A minibinder against acetyl-coenzyme A synthetase

The target is acetyl-coenzyme A synthetase from Mycolicibacterium, or possibly one domain of it: MSALLTAHWNTVTGALWVKCTSSGDVIADVNGVVDELGAYAALTSAGFSRRANWLIVPGAPHLRSLDVTRTA

The starting binder has 87 residues: SNNSPSMRTYPADVVFRGKTHRGALVIHKITGRAEVFIEVGDKVIIATAAITLRDGLPVDFEVLEAEKEYVDLVRAFVRRVIKEANN

Predicted starting complex, target first:
């Protein structure tokens, strides 16, 4: 099993990034993600596979999170 | 944009039953495994497909997983992508 990875998407700024949970390192960073279609496409194109649908981060209505793995 | 070198994204619009749907096909260039994302109303539907590649271009496909009510839309969308990629 690969390291735990979390994708984050700010629906207001359009920033999408993937962070390694254990190190806190940002390992991918995408700008200009303006809608959910773009968010799925950007994540998959960057080589990450989703495990679920985007979730709203509690207390942060503009932030979405999604557990991911690297695509084999 | 932070693309994996093994992945290729094909955005397209398809007209299906009188409605225009935006979507994206994202293909793993080596395996031909693909995810299909299509807007339907306020949501994005998700499907998977196997894409046959010739000289790095999509030329054929098979839908692997899709909700039953969306299979025909998914096929129409992937056909549109293939047509555009080969023009």
């Amino acid at each position: 099993m690969s390291a735990l990875l979390t994708a984050h998407w700010n629906t207001v700024t359009g920033a999408l990034w993937v962070k390694c949970t254990s190190s806190g390192d940002v390992i991918a960073d995408v700008n200009g993600v303006v809608d959910e279609l773009g968010a799925y496409a950007a994540l998959t194109s960057a080589g990450f596979s989703r495990r679920a649908n985007w979730l709203i981060v509690p207390g942060a209505p503009h932030l979405r999170s999604l557990d991911v793995t690297r695509t084999a | 944009s932070n693309n994996s070198p093994s992945m290729r994204t094909y955005p397209a619009d398809v007209v299906f039953r009188g409605k225009t749907h935006r979507g994206a096909l994202v293909i793993h260039k080596i395996t031909g495994r693909a995810e299909v994302f299509i807007e339907v109303g306020d949501k994005v539907i998700i499907a998977t497909a196997a894409i046959t590649l010739r000289d790095g271009l999509p030329v054929d496909f098979e839908v692997l997983e899709a909700e039953k009510e969306y299979v025909d839309l998914v096929r129409a969308f992937v056909r549109r992508v293939i047509k555009e990629a080969n023009n």

The site centres on a target helix running from E36 to A46, with acidic D35 just before it and basic R50 on a strand beyond. The binder lays a sheet across this helix. Its M7 and V26 meet target T44 and S45, its F37, V44 and I46 gather around target Y40, and its R22 forms a salt bridge with target D35. All structures and binding effects here come from calculation, not experiment. Each mutant is made from the best binder so far, the incumbent, and compared with it.

The first mutant combines N3T, R22W, I38V and I46W, and predicted affinity falls steeply. R22W removes the charge that pairs with target D35, while I46W puts a bulky indole where isoleucine fits against target Y40 and R50. The other two positions have no steady contact to lose. Either tryptophan could be responsible, but the model cannot place this mutant reliably.

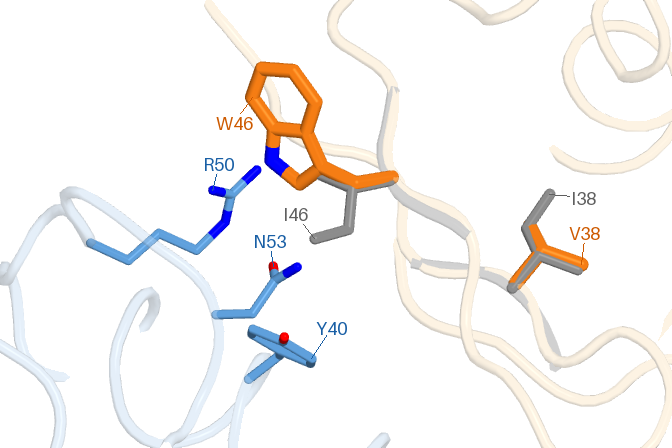
Binder mutations I46W and I38V, overlaid on the earlier pose with target Y40, R50 and N53; old side chains are gray, new ones orange and target residues blue. Here and below, any dashes link polar atoms that lie close in one sampled model; the text counts only contacts that most of the models share.

With H28N, E35D, V44W and I46K, the binder is less likely to bind, by the model. Its H28 and E35 only graze the target, whereas V44 and I46 both rest on target Y40. No dependable pose emerges, though the tryptophan may crowd the helix and the lysine may be repelled by target R50.

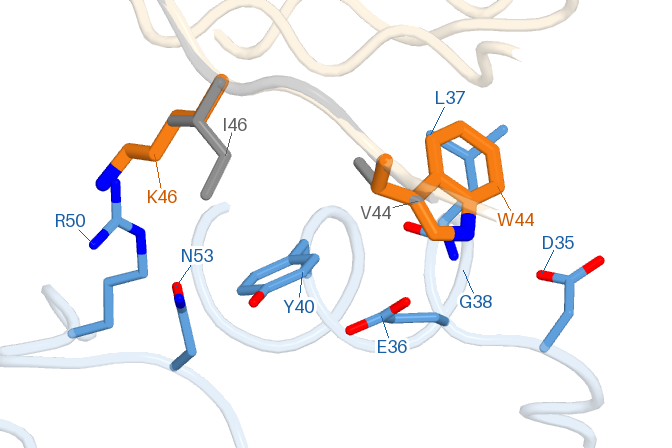
V44W and I46K, overlaid on the earlier pose with target E36, L37, Y40 and R50.

R22K with V44P is expected to hurt badly, and the binding geometry becomes uncertain. Lysine keeps the charge used against target D35, but with shorter reach. Proline replaces a valine lying on target E36, L37 and Y40 and, lacking a backbone NH, may disrupt the binder's fourth strand.

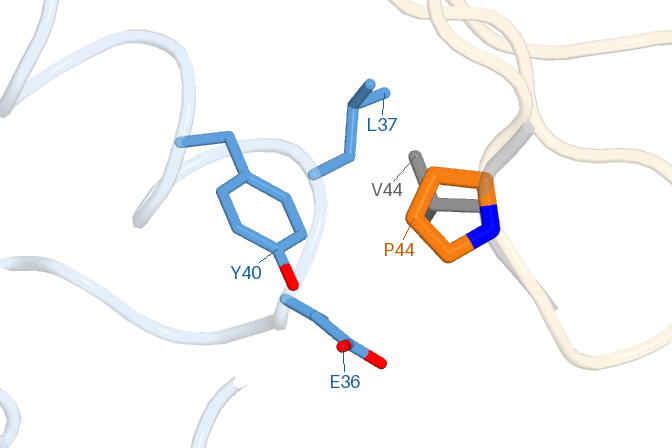
V44P with target E36, L37 and Y40.

The next mutant carries N2W and H28N, and predicted affinity rises sharply. In the binder's N-terminal loop, N2 touches only target A28. Tryptophan there reaches target L16, A28, D29, V30, A42, L43 and A46, and hydrogen-bonds to the backbone of A42. This mostly nonpolar patch seems well suited to a large ring bearing a hydrogen-bond donor. H28N merely gives up a faint contact with target A72, so the contacts point to the tryptophan, although the two are not separated here. Both mutations pass into the new incumbent.

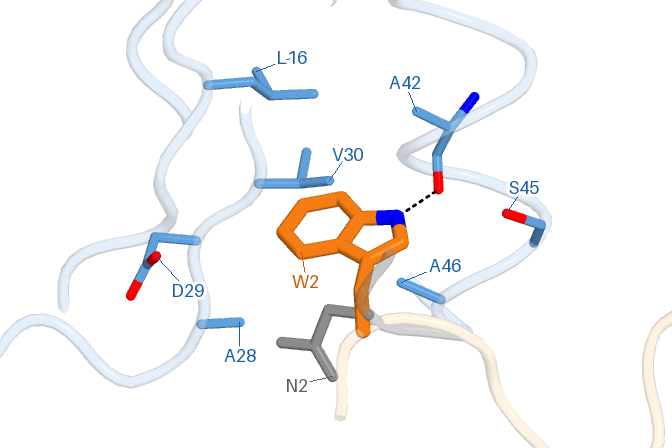
N2W with target L16, A28, D29, V30, A42 and A46.

For W2Y with E35Y, the predicted effect is strongly negative. Binder Y35, on the third strand, keeps the contact with target T44 and adds T71, but binder Y2 holds none of the tryptophan's contacts. The vacated patch is the likelier cause, suggesting that an aromatic ring alone is not enough.

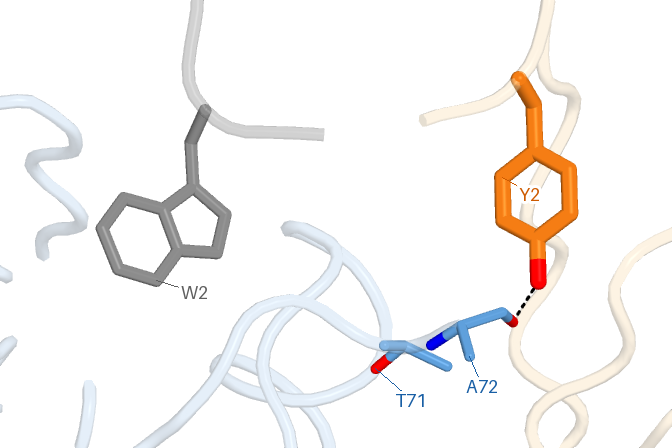
W2Y, with the old binder overlaid on the new pose and target T71 and A72 shown.

G23Y and E35K make binding far less likely, by the model, which finds no convincing pose. Binder G23, on the second strand, only brushes target L37 and may lack room for a ring. E35K reverses the charge of a side chain resting on target T44.

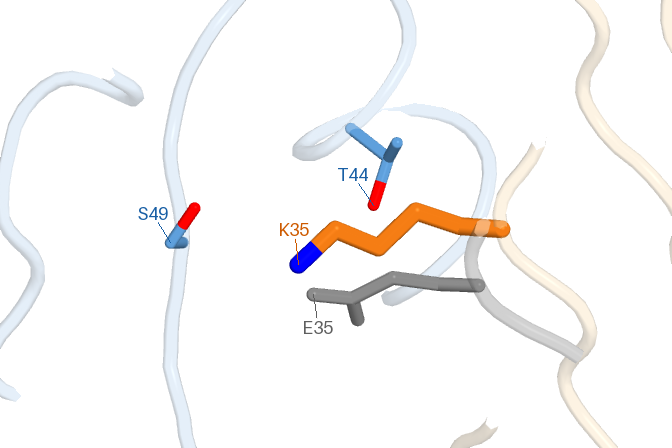
E35K with target T44 and S49.

Together, N3L, T9L, V26L and F37E are expected to hurt greatly. In the incumbent, N3 hydrogen-bonds to target S45, T9 grazes it, and V26 and F37 cover target A41 and T44. The mutant's placement is unresolved, but putting a carboxylate where a phenyl ring lies against target Y40 is plausibly costly.

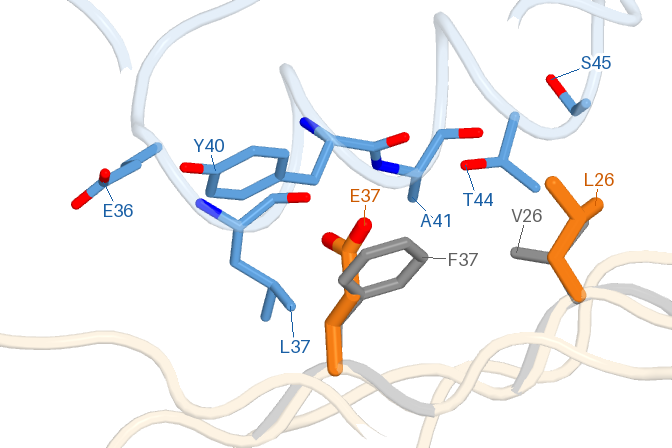
F37E and V26L, overlaid on the earlier pose with target Y40, A41, T44 and S45.

With M7L and G23F, predicted affinity falls a long way, and no trustworthy complex results. Branched leucine may fit target T44 and S45 less well than the flexible methionine of the binder's first strand. A ring again replaces binder G23, and again its effect cannot be separated from its companion's.

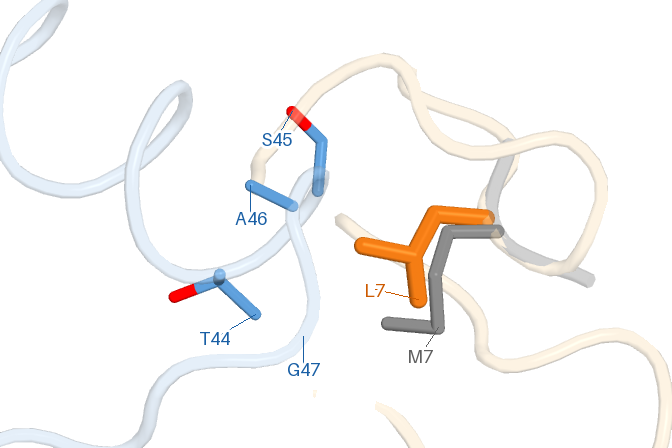
M7L, overlaid on the earlier pose with target T44, S45, A46 and G47.

S4D and D72E have a positive predicted effect, and both are carried forward. Like the serine before it, binder D4 touches target A46 and shares a backbone-to-backbone hydrogen bond with S45. Position 72, in the binder's helix, makes no lasting contact before or after. Binder W2 now also reaches target V18, perhaps through a small loop shift, but the mutated residues' own contacts do not explain the gain.

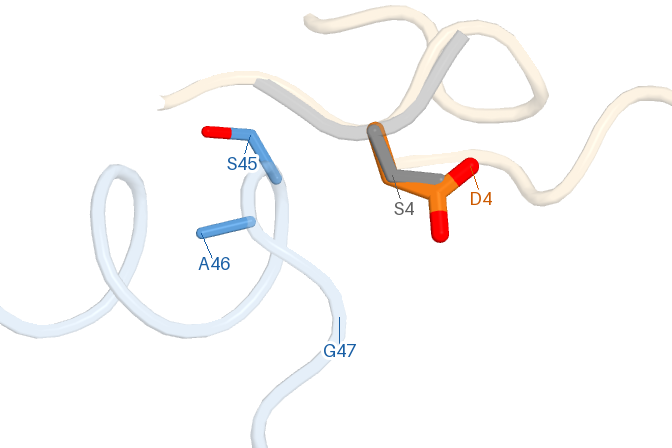
S4D with target S45, A46 and G47.

A mutant bearing N3H, D4E, F37L and I46L is much less likely to bind, by the model. The two loop positions keep their contacts. In the sheet, however, F37L loses target T44, while I46L loses target Y40 and scarcely reaches R50. Thinner packing probably outweighs a new hydrogen bond from binder E35 to target T44. Hydrophobic side chains of different shape need not be interchangeable.

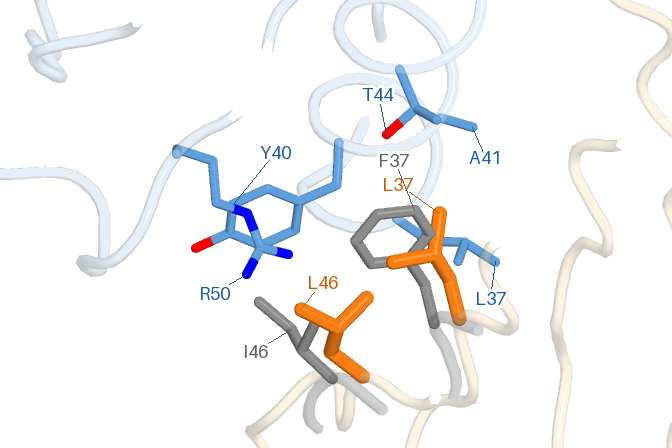
F37L and I46L with target Y40, A41, T44 and R50.

The combination of D4E, M7Q, A24G and V44P is expected to hurt severely. Glutamine makes the contact with target T44 and S45 more polar, and glycine removes a methyl group that skims target L37 and A41. The pose is uncertain, but glycine and proline both tend to destabilize strands, so the sheet itself may suffer.

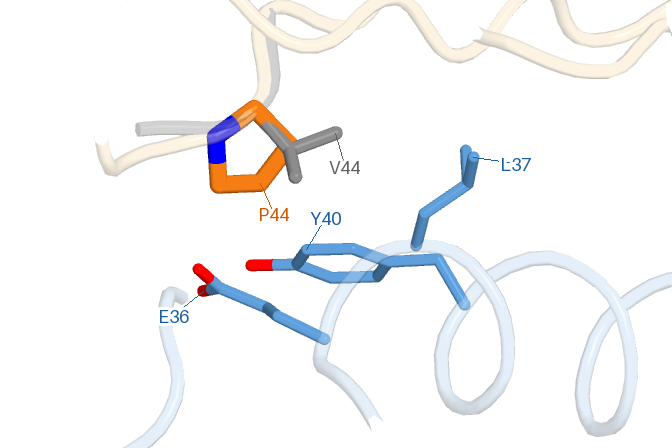
V44P, overlaid on the earlier pose with target E36, L37 and Y40.

On introducing M7W, D42S, V44Y and I46V, predicted affinity falls heavily. Two binder residues that lie against the helix, M7 and V44, become large aromatics, while I46 shrinks beside target Y40 and R50. The binder's loop residue D42 has only a glancing contact with target E36 to lose. Crowding is a reasonable guess, with no reliable structure to confirm it.

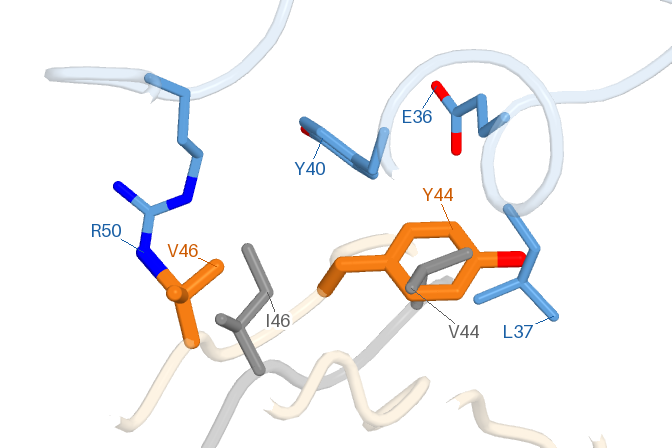
V44Y and I46V with target E36, L37, Y40 and R50.

P11W, E39R, I46Y and V63I together are expected to help, and all four join the incumbent. On the first strand, W11 lies against target L37 and A41, where proline has no steady contact. On the third, E39R turns a like-charge encounter with target D35 into a salt bridge, while binder R22 loses its own bridge to that residue. Binder Y46 keeps target R50 but not Y40, and I63 stays out of contact.

Elsewhere, binder T9 and E35 gain hydrogen bonds to target S45 and S49 respectively, and binder F37 reaches target R50. Binder W2 loses target V18, and N3 its bond to S45. The added packing and better charge match are plausible causes, though neither is isolated.

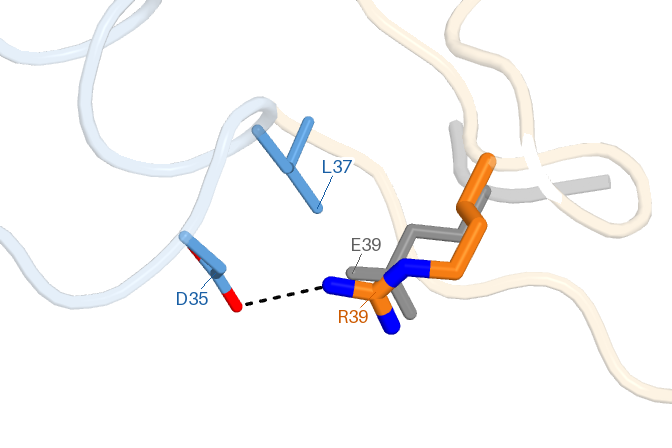
E39R with target D35 and L37.

With D4F, N28S, F37Y and R39W, the predicted effect is markedly negative, and the model settles on no clear pose. R39W removes the charge facing target D35. N28S shortens a side chain that now hydrogen-bonds to the backbone of target A72, and F37Y adds a hydroxyl to a ring packed among target Y40, T44 and R50. D4F adds bulk beside target A46. Any of these could contribute.

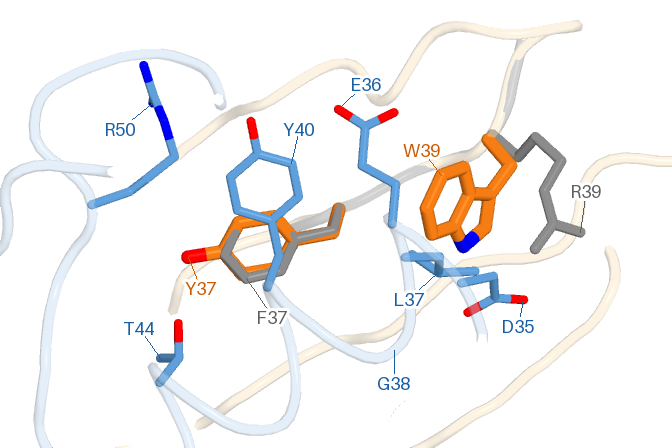
F37Y and R39W, overlaid on the earlier pose with target D35, L37, Y40, T44 and R50.

W2N, D4N, R39E and E69K leave the binder far less likely to bind, by the model. Its N2 loses the nonpolar patch, and N4 loses the backbone bond to target S45. Binder E39 again sets acid beside target D35, although R22 recovers its salt bridge there. Position 69, in the binder's helix, makes no steady contact. Both the loosened loop and the repulsion probably matter.

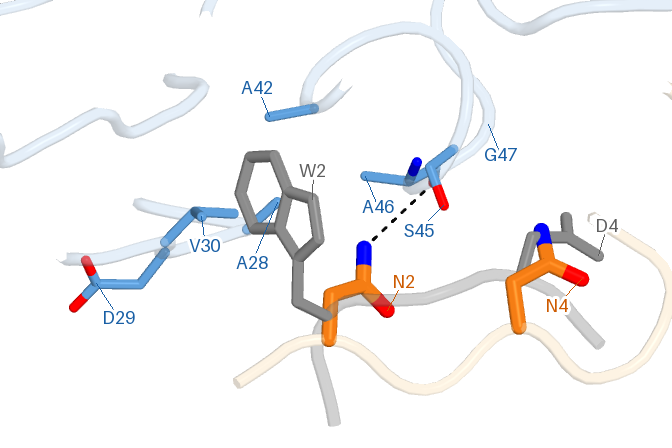
W2N and D4N with target A28, V30, A42, S45 and A46.

W2N and Y46I restore two starting residues, and predicted affinity falls sharply. Binder I46 regains target Y40, while binder E35 and F37 lose target S49 and R50 respectively, and D4 picks up target G47. Asparagine at position 2 only skims target D29, V30 and A46. Every mutant that removes W2 fares much worse, which supports its importance, though it is never removed alone.

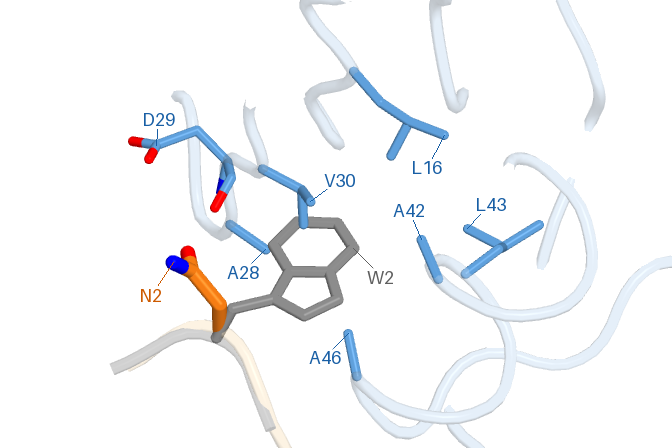
W2N with target L16, A28, D29, V30, A42, L43 and A46.

The best design overall carries N2W, S4D, P11W, H28N, E39R, I46Y, V63I and D72E. Its interface is confidently modelled, and its predicted affinity is far above that of the starting binder: SWNDPSMRTYWADVVFRGKTHRGALVINKITGRAEVFIRVGDKVIYATAAITLRDGLPVDFEILEAEKEYVELVRAFVRRVIKEANN

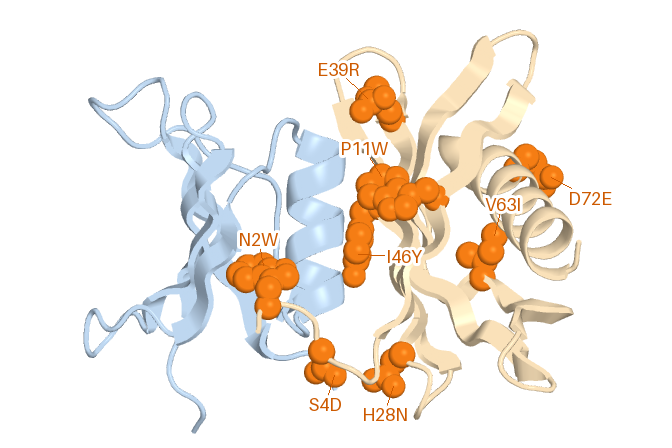
The final complex, with the target pale blue, the binder pale orange and side chains that differ from the start as orange spheres.

Against this target, the predictions favor a tryptophan at binder position 2, covering the patch around target L16, V30 and L43 and bonding to the backbone of A42. They favor a positive residue facing target D35, here R39, and a largely nonpolar cover for the target helix from binder M7, W11, V26, F37 and V44, with Y46 against target R50. Hydrogen bonds border this cover, from binder T9 and the D4 backbone to target S45, from binder E35 to target S49, and from binder N28 to the backbone of target A72.

The warnings are less certain, because the mutations come in groups. The predictions disfavor designs that replace W2 or F37, put acid beside target D35, place proline or a large aromatic at binder position 44, or substitute a ring for binder G23. Added bulk appears most useful where it reaches uncovered target surface, as at positions 2 and 11, and risky where the sheet already fits the helix.